# Designing a nanobody against a Tctex-type dynein light chain

The target, a Tctex-type dynein light chain from Pythiaceae: MPHNTKDFDFPLLKSDVTQIVQETVLSTLEGNAYDHKKVNDWTTTVAASCVDDLQKLSMNFKYIVTCFVRQRKGAGLELHSSSYWDEKTDGACIVSWENPTMSVVVSVYGIAITSSS

The starting nanobody: QVQLVESGGGLVQAGDSLRLACAASGITSSPYAMGWFRQAPGKEREYIARILWRLGITYYADSVKGRYTISRDNAKNTAYLQMNSLKPEDTANYYCAASREMRNLKTESGYDYWGQGTQVTVSS

Backbone model:
């Protein structure tokens, strides 16, 4: 566990954040085909579970997690975000996953909690 | 060569607690995850819990959530399953498992190594 000023550097957590997101997505979605009746519950579960696990990883950040699931039908998609934040401490981790019927993008944004707030 | 050895099983009364241990040997590097499954007579093996080894994050099946706690000791390469408020329905052979890599770890196919099992019997 980080023990100094690096404890407030979200980019340093990217590999851990990626693991948490990937585990959550697999636990929720693997083995399932796209199902419009269930997708709202799946996206809610993934986003909420990620937030819960992230705070266990580190309490030094505010987190925003978004979960996007779409049916694989060949249409194009472009997702973009912009942020005004502290580039030295704040950051984003974007994780993609897919199976034969659906494509998933989970975005995690970490904003360091600092004394200047 | 990885070997997993379970211990701590036995006969207990309903409402009692029991702690299972799973010691891993022959490991040159830490596993990705360790988990517990159980199998009652005439039933398929049921996922119970798992722990991601490096991060220490735990997950539980709904049937045991709130009653069971999985943990690990990195220094001893050992995973533990604390089972509280035991019920006759918890009677089963309990198996420890380990996975070398990220997979769907709620299924048996996600694990590379298995112990031989330890019997837990809960009388009413």

The site is mostly helical. One stretch of the target presents Asp16, Gln19, Ile20, Gln22, Glu23, Thr24, Leu26 and Ser27, followed by Glu30 in a loop. Another presents Ser49, Asp53, Lys56 and Leu57.

Nothing here has been made or tested, so all structures and binding effects are predictions. Numbering runs sequentially along each chain and follows no antibody scheme. Every replacement is in the binder, and each candidate is compared with the baseline, the best design so far.

## M102F

The starting nanobody has no reliable placement on the target, so its Met102, in CDR3, has no known partners. What does phenylalanine do here?

Result: It is predicted to impair binding and is dropped. The placement remains uncertain, so no contacts explain why.

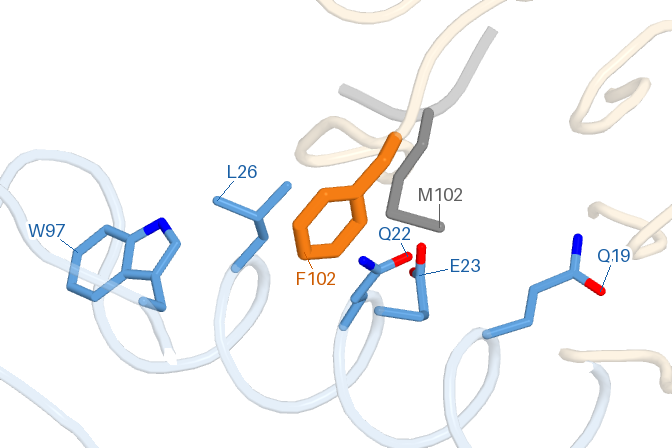
M102F near target Gln19, Gln22, Glu23, Leu26 and Trp97, with the old side chain gray, the new one orange and target residues blue. Dashes in these pictures mark polar contacts in a single prediction; only those that persist from model to model count as bonds in the text.

## I57L + L105Y

Binder Ile57 in CDR2 and Leu105 in CDR3 also lack assignable contacts. What if they become leucine and tyrosine?

Result: The pair is predicted to strengthen binding and becomes the baseline. A defined complex appears, with binder Leu57 against target Ile20, Asp53 and Lys56, and binder Tyr105 against target Glu23. Either replacement, or both, could be responsible.

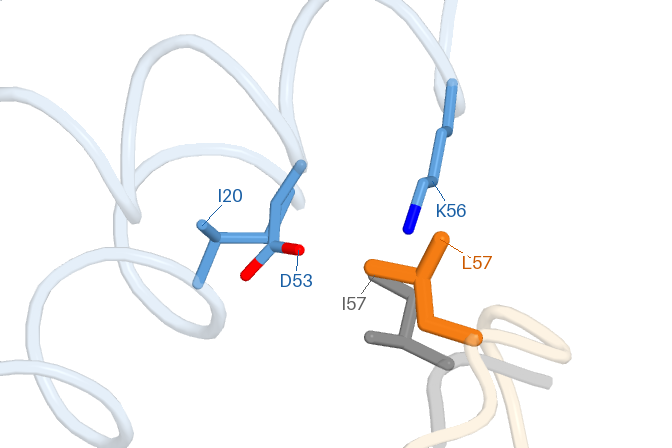
I57L with target Ile20, Asp53 and Lys56.

## R50S

Binder Arg50, in CDR2, forms a salt bridge with target Glu23. How does a small, neutral serine compare?

Result: By the model, this candidate is far less likely to bind, and Arg50 stays. No clear binding position survives, probably because serine has neither the reach nor the charge to pair with the glutamate.

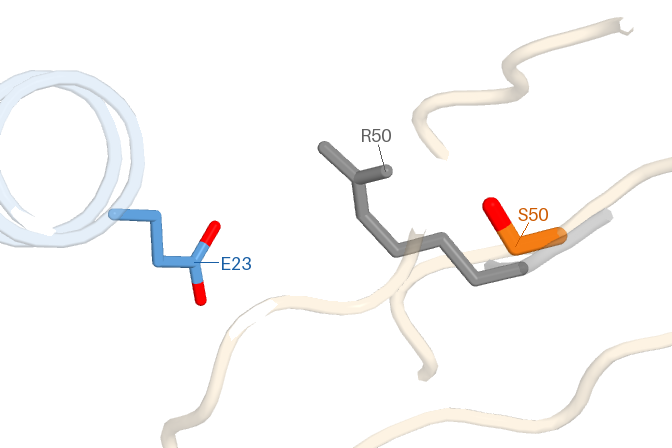
R50S with target Glu23.

## L55V

Binder Leu55, in CDR2, rests against target Asp16, Gln19 and Ile20. What happens with the shorter valine?

Result: The replacement is predicted to be harmless, though no gain, and is not kept. Valine touches target Asp16 and Leu57. The binder's Tyr32 backbone gains a hydrogen bond to target Gln19 as its Arg54 loses one, and its Met102 meets target Gln22. These exchanges may cancel out.

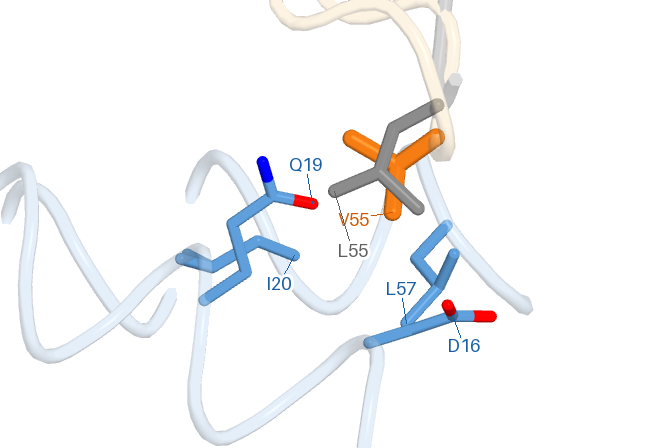
L55V with target Asp16, Gln19, Ile20 and Leu57.

## M102T

Binder Met102 lies against target Gln19 and Glu23 in the baseline. How does threonine fare there?

Result: Threonine is predicted to improve binding and is carried forward. It touches target Gln22 and Glu23. Binder Asn104 gains a hydrogen bond to the target's Leu26 backbone and binder Lys106 meets target Ser27, while binder Arg54 and Leu55 lose target Gln19. A compact residue may let CDR3 settle closer to the helix.

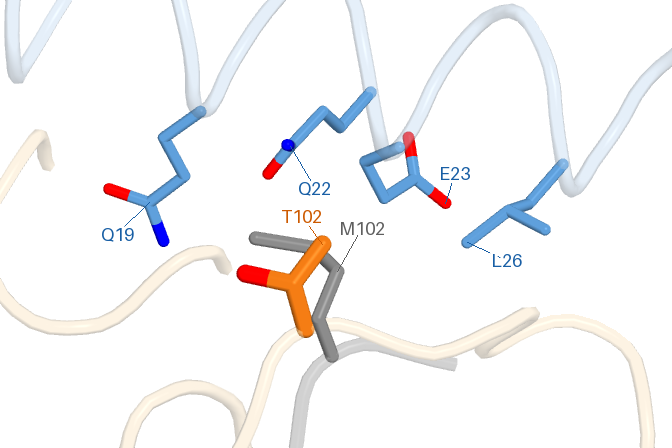
M102T with target Gln19, Gln22, Glu23 and Leu26.

## Y32F + R50K

Binder Tyr32, in CDR1, grazes target Gln19, and binder Arg50 pairs with target Glu23. What if the first loses its hydroxyl and the second becomes lysine?

Result: Together they are predicted to weaken binding sharply, and both are discarded. The complex is no longer well defined. Lysine keeps the charge but may lack arginine's reach and hydrogen-bonding geometry, though its effect is not isolated.

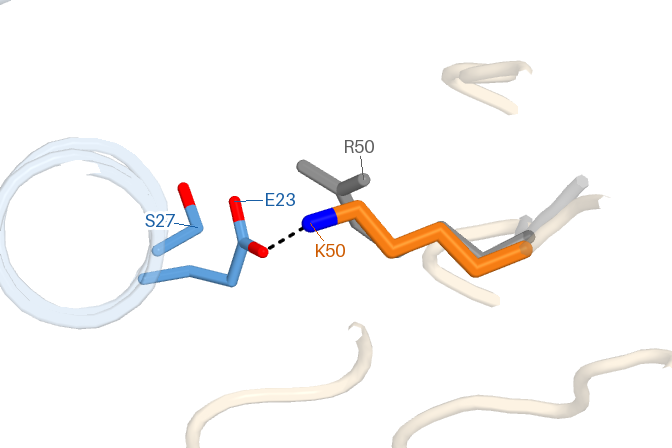
R50K with target Glu23 and Ser27.

## L52R

Binder Leu52, in CDR2, only brushes target Glu23. What does an arginine do beside that acid?

Result: It is predicted to be harmful, so leucine remains. Yet the arginine forms a salt bridge with target Glu23 and a hydrogen bond to target Gln19, and binder Tyr105 reaches target Ser27. These contacts do not explain the loss; crowding another positive charge near binder Arg50 is one possibility.

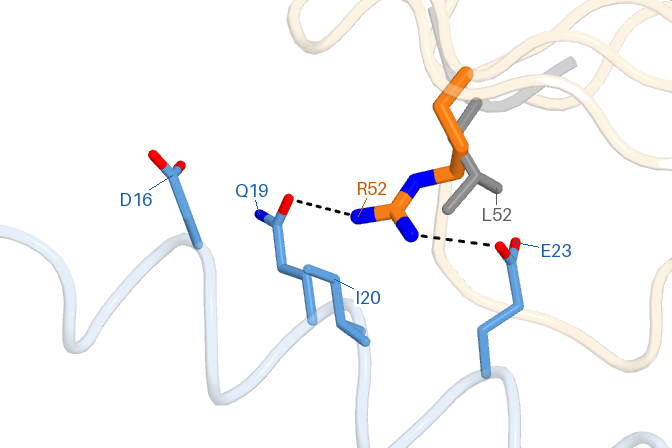
L52R with target Asp16, Gln19, Ile20 and Glu23.

## L55I

Binder Leu55 now touches target Asp16 and Ile20. Does it matter if its branch point moves, giving isoleucine?

Result: This candidate is more likely to bind, by the model, and becomes the baseline. Isoleucine keeps both contacts and adds target Gln19, which also gains a hydrogen bond from the binder's Tyr32 backbone. Isoleucine branches like valine but retains leucine's bulk, a combination that may fit this patch better.

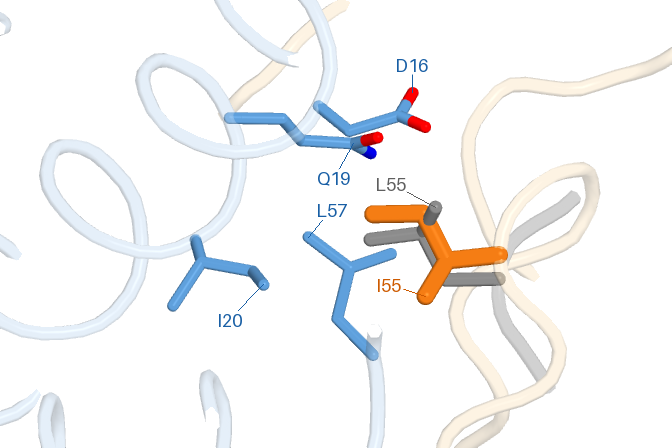
L55I with target Asp16, Gln19, Ile20 and Leu57.

## R103G

Binder Arg103, in CDR3, makes only glancing contact with target Glu23 and Leu26. What follows from removing its side chain?

Result: Glycine is predicted to weaken binding and is not adopted. The glancing contacts persist, but binder Thr102 loses target Glu23. Glycine's flexibility may loosen the loop that positions its neighbour.

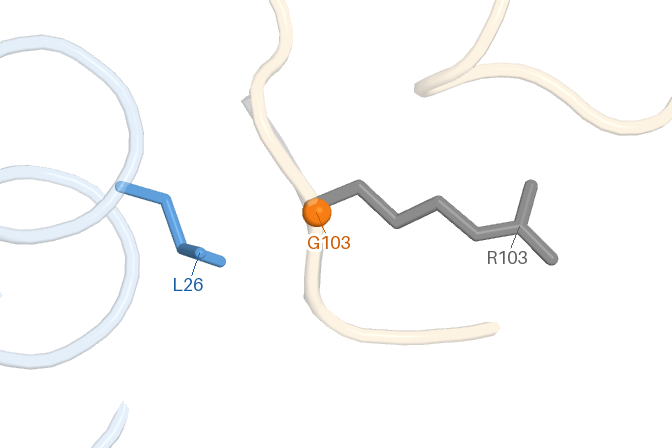
R103G with target Leu26.

## R50K + Y59L

Binder Arg50 bridges to target Glu23, while binder Tyr59, also in CDR2, lies against target Asp53 and hydrogen-bonds to it. How do lysine and leucine serve in their places?

Result: The combination is predicted to be very harmful, and the baseline stands. The nanobody loses its defined placement. Leucine cannot make the hydrogen bond and lysine may bridge poorly, but their effects cannot be separated.

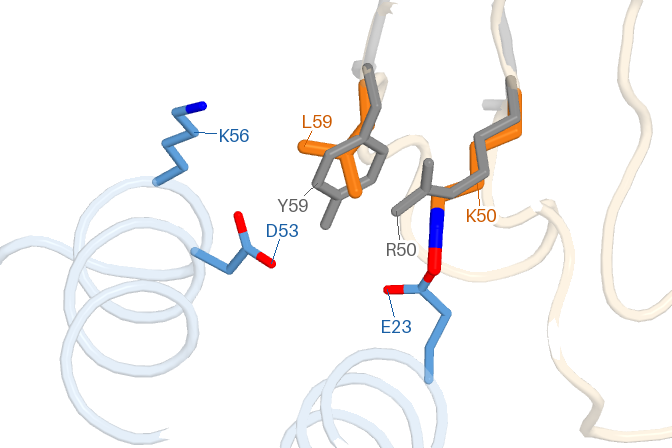
R50K + Y59L with target Glu23, Asp53 and Lys56.

## Y59R + K106S

Binder Tyr59 hydrogen-bonds to target Asp53, and binder Lys106, in CDR3, leans on target Ser27. What if they become arginine and serine?

Result: The pair is predicted to be helpful and joins the baseline. Binder Arg59 forms salt bridges with target Glu23 and Asp53 and a hydrogen bond to target Thr24, while the serine scarcely reaches target Ser27. Binder Leu52 and Thr102 gain target Gln19, binder Ile55 gains target Leu57, and binder Asn104 loses its hydrogen bond to target Leu26. A positive charge between two acids is a plausible cause, although the replacements arrive together.

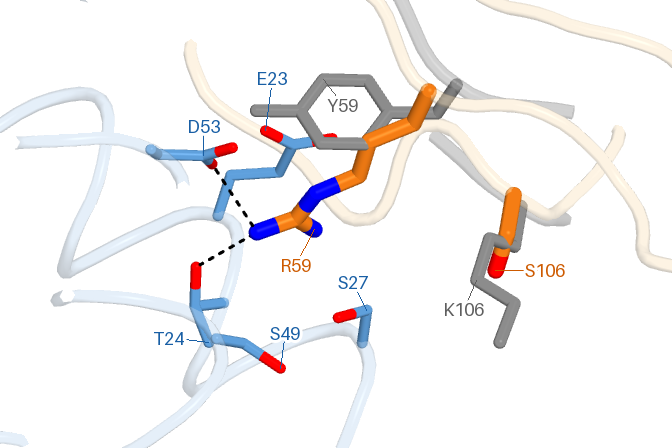
Y59R + K106S with target Glu23, Thr24, Ser27, Ser49 and Asp53.

## R54H + T102H

Binder Arg54, in CDR2, forms a salt bridge with target Asp16, and binder Thr102 sits against target Gln19, Gln22 and Glu23. What does histidine do at both positions?

Result: This is predicted to impair binding severely, and neither is kept. Binder His54 has only a hydrogen bond to target Asp16, and binder His102 trades the packing for a hydrogen bond to target Gln22. Lost charge pairing, an oversized ring at 102, or both may be to blame.

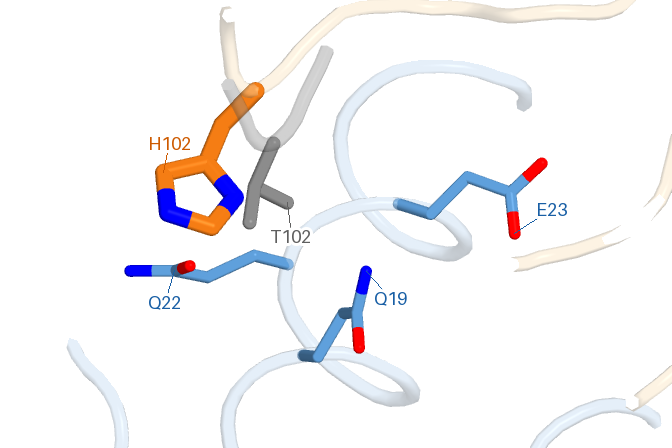
T102H with target Gln19, Gln22 and Glu23.

## Y105S

Binder Tyr105 lies against target Glu23. How does serine, another hydroxyl-bearing residue, compare?

Result: The model makes this candidate much less likely to bind, so tyrosine stays. Serine still touches target Glu23 and even hydrogen-bonds to it, but binder Thr102 loses target Gln19. The ring probably supplies bulk and loop support that the new bond cannot replace.

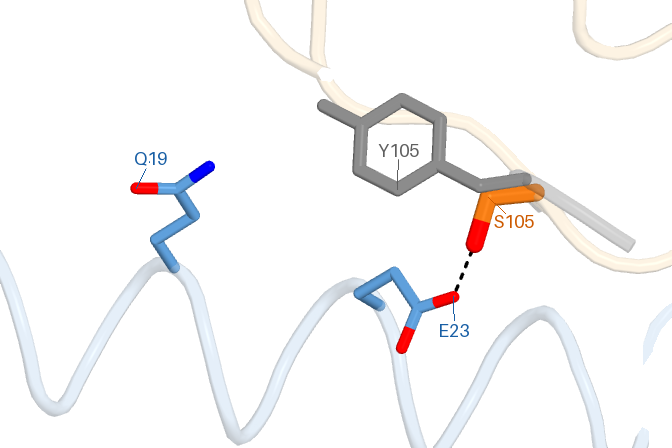
Y105S with target Gln19 and Glu23.

## R50Y

Binder Arg50 now packs against target Glu23 as well as pairing with its charge. What happens with tyrosine?

Result: Tyrosine is predicted to weaken binding greatly and is rejected. It touches and hydrogen-bonds to target Glu23, but the salt bridge is gone, and binder Leu52 and Thr102 lose target Gln19. As with serine, a neutral side chain seems a poor substitute.

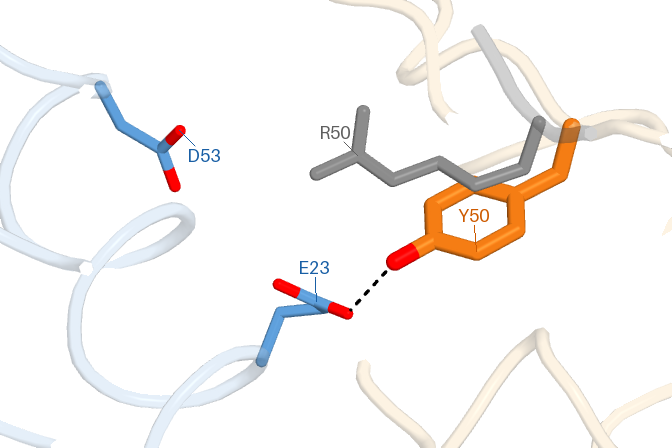
R50Y with target Glu23 and Asp53.

## Y32L

Binder Tyr32 makes a backbone hydrogen bond to target Gln19. What does leucine change?

Result: Predicted binding is essentially unchanged, and the baseline keeps tyrosine. The hydrogen bond persists, though binder Thr102 loses target Gln19. A backbone contact presumably needs no particular side chain, which points suspicion toward the lysine in Y32F + R50K.

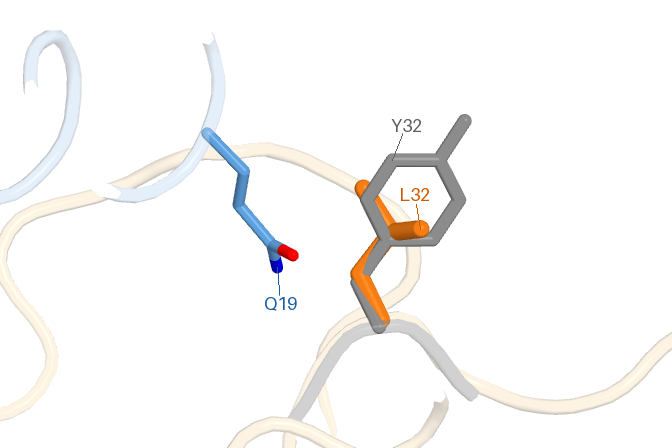
Y32L with target Gln19.

## R59Y

Binder Arg59 engages target Glu23, Thr24 and Asp53. What if tyrosine returns while binder Ser106 stays?

Result: The reversal is predicted to be very harmful, so arginine remains. Tyrosine reaches only target Asp53. Binder Leu52 and Thr102 lose target Gln19, and binder Ile55 shifts from target Leu57 to Gln19. This isolates the arginine's contribution, which likely comes from linking both acids.

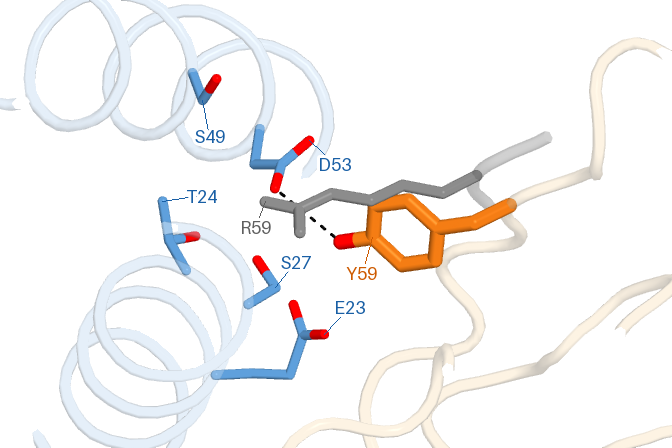
R59Y with target Glu23, Thr24, Ser27, Ser49 and Asp53.

## I55N

Binder Ile55 contacts target Asp16, Ile20 and Leu57. How does asparagine, similar in size but polar, suit this mixed patch?

Result: It is predicted to impair binding greatly and is discarded. The model no longer places the nanobody with confidence. An amide is probably a poor cover for the target's nonpolar Ile20 and Leu57.

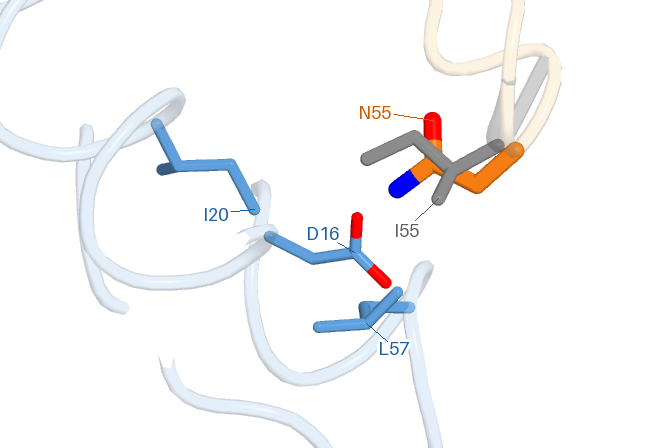
I55N, laid onto the baseline's pose, with target Asp16, Ile20 and Leu57.

## What does this target want from a binder?

The best design carries L55I + I57L + Y59R + M102T + L105Y + K106S. Its interface is confidently modelled, and it is predicted to be far more likely to bind than the start.

Its sequence: QVQLVESGGGLVQAGDSLRLACAASGITSSPYAMGWFRQAPGKEREYIARILWRIGLTRYADSVKGRYTISRDNAKNTAYLQMNSLKPEDTANYYCAASRETRNYSTESGYDYWGQGTQVTVSS

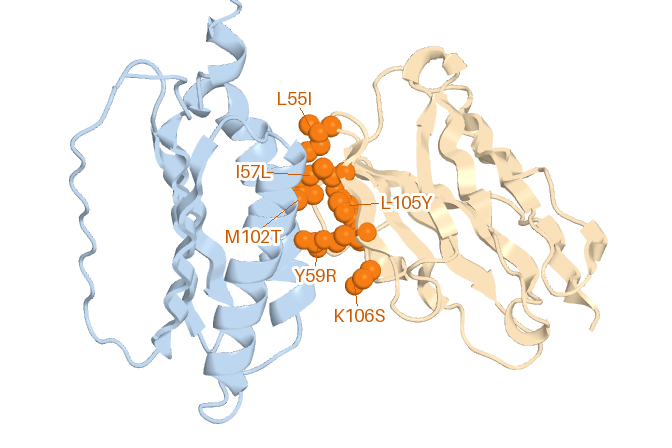
The whole final complex, with the target pale blue, the binder pale orange and side chains that differ from the start as orange spheres.

The predictions favor CDR2 arginines facing the target's acids: binder Arg50 with target Glu23, binder Arg59 between target Glu23 and Asp53, and probably binder Arg54 with target Asp16, though that one is never varied alone. Beside them, they favor aliphatic side chains over target Ile20, with isoleucine the best tried at binder position 55 and leucine packing alongside at 57. In CDR3, they favor a compact threonine at 102 and tyrosine's ring at 105. Binder position 32 works through its backbone and tolerates leucine.

In the binder, the predictions argue against neutral residues at 50 and 59, a polar one at 55, glycine at 103 and serine at 105. Less certainly, they disfavor lysine at 50 and rings at 102. Positive charge also needs the appropriate position: arginine at 52 adds a salt bridge and is still predicted to weaken binding.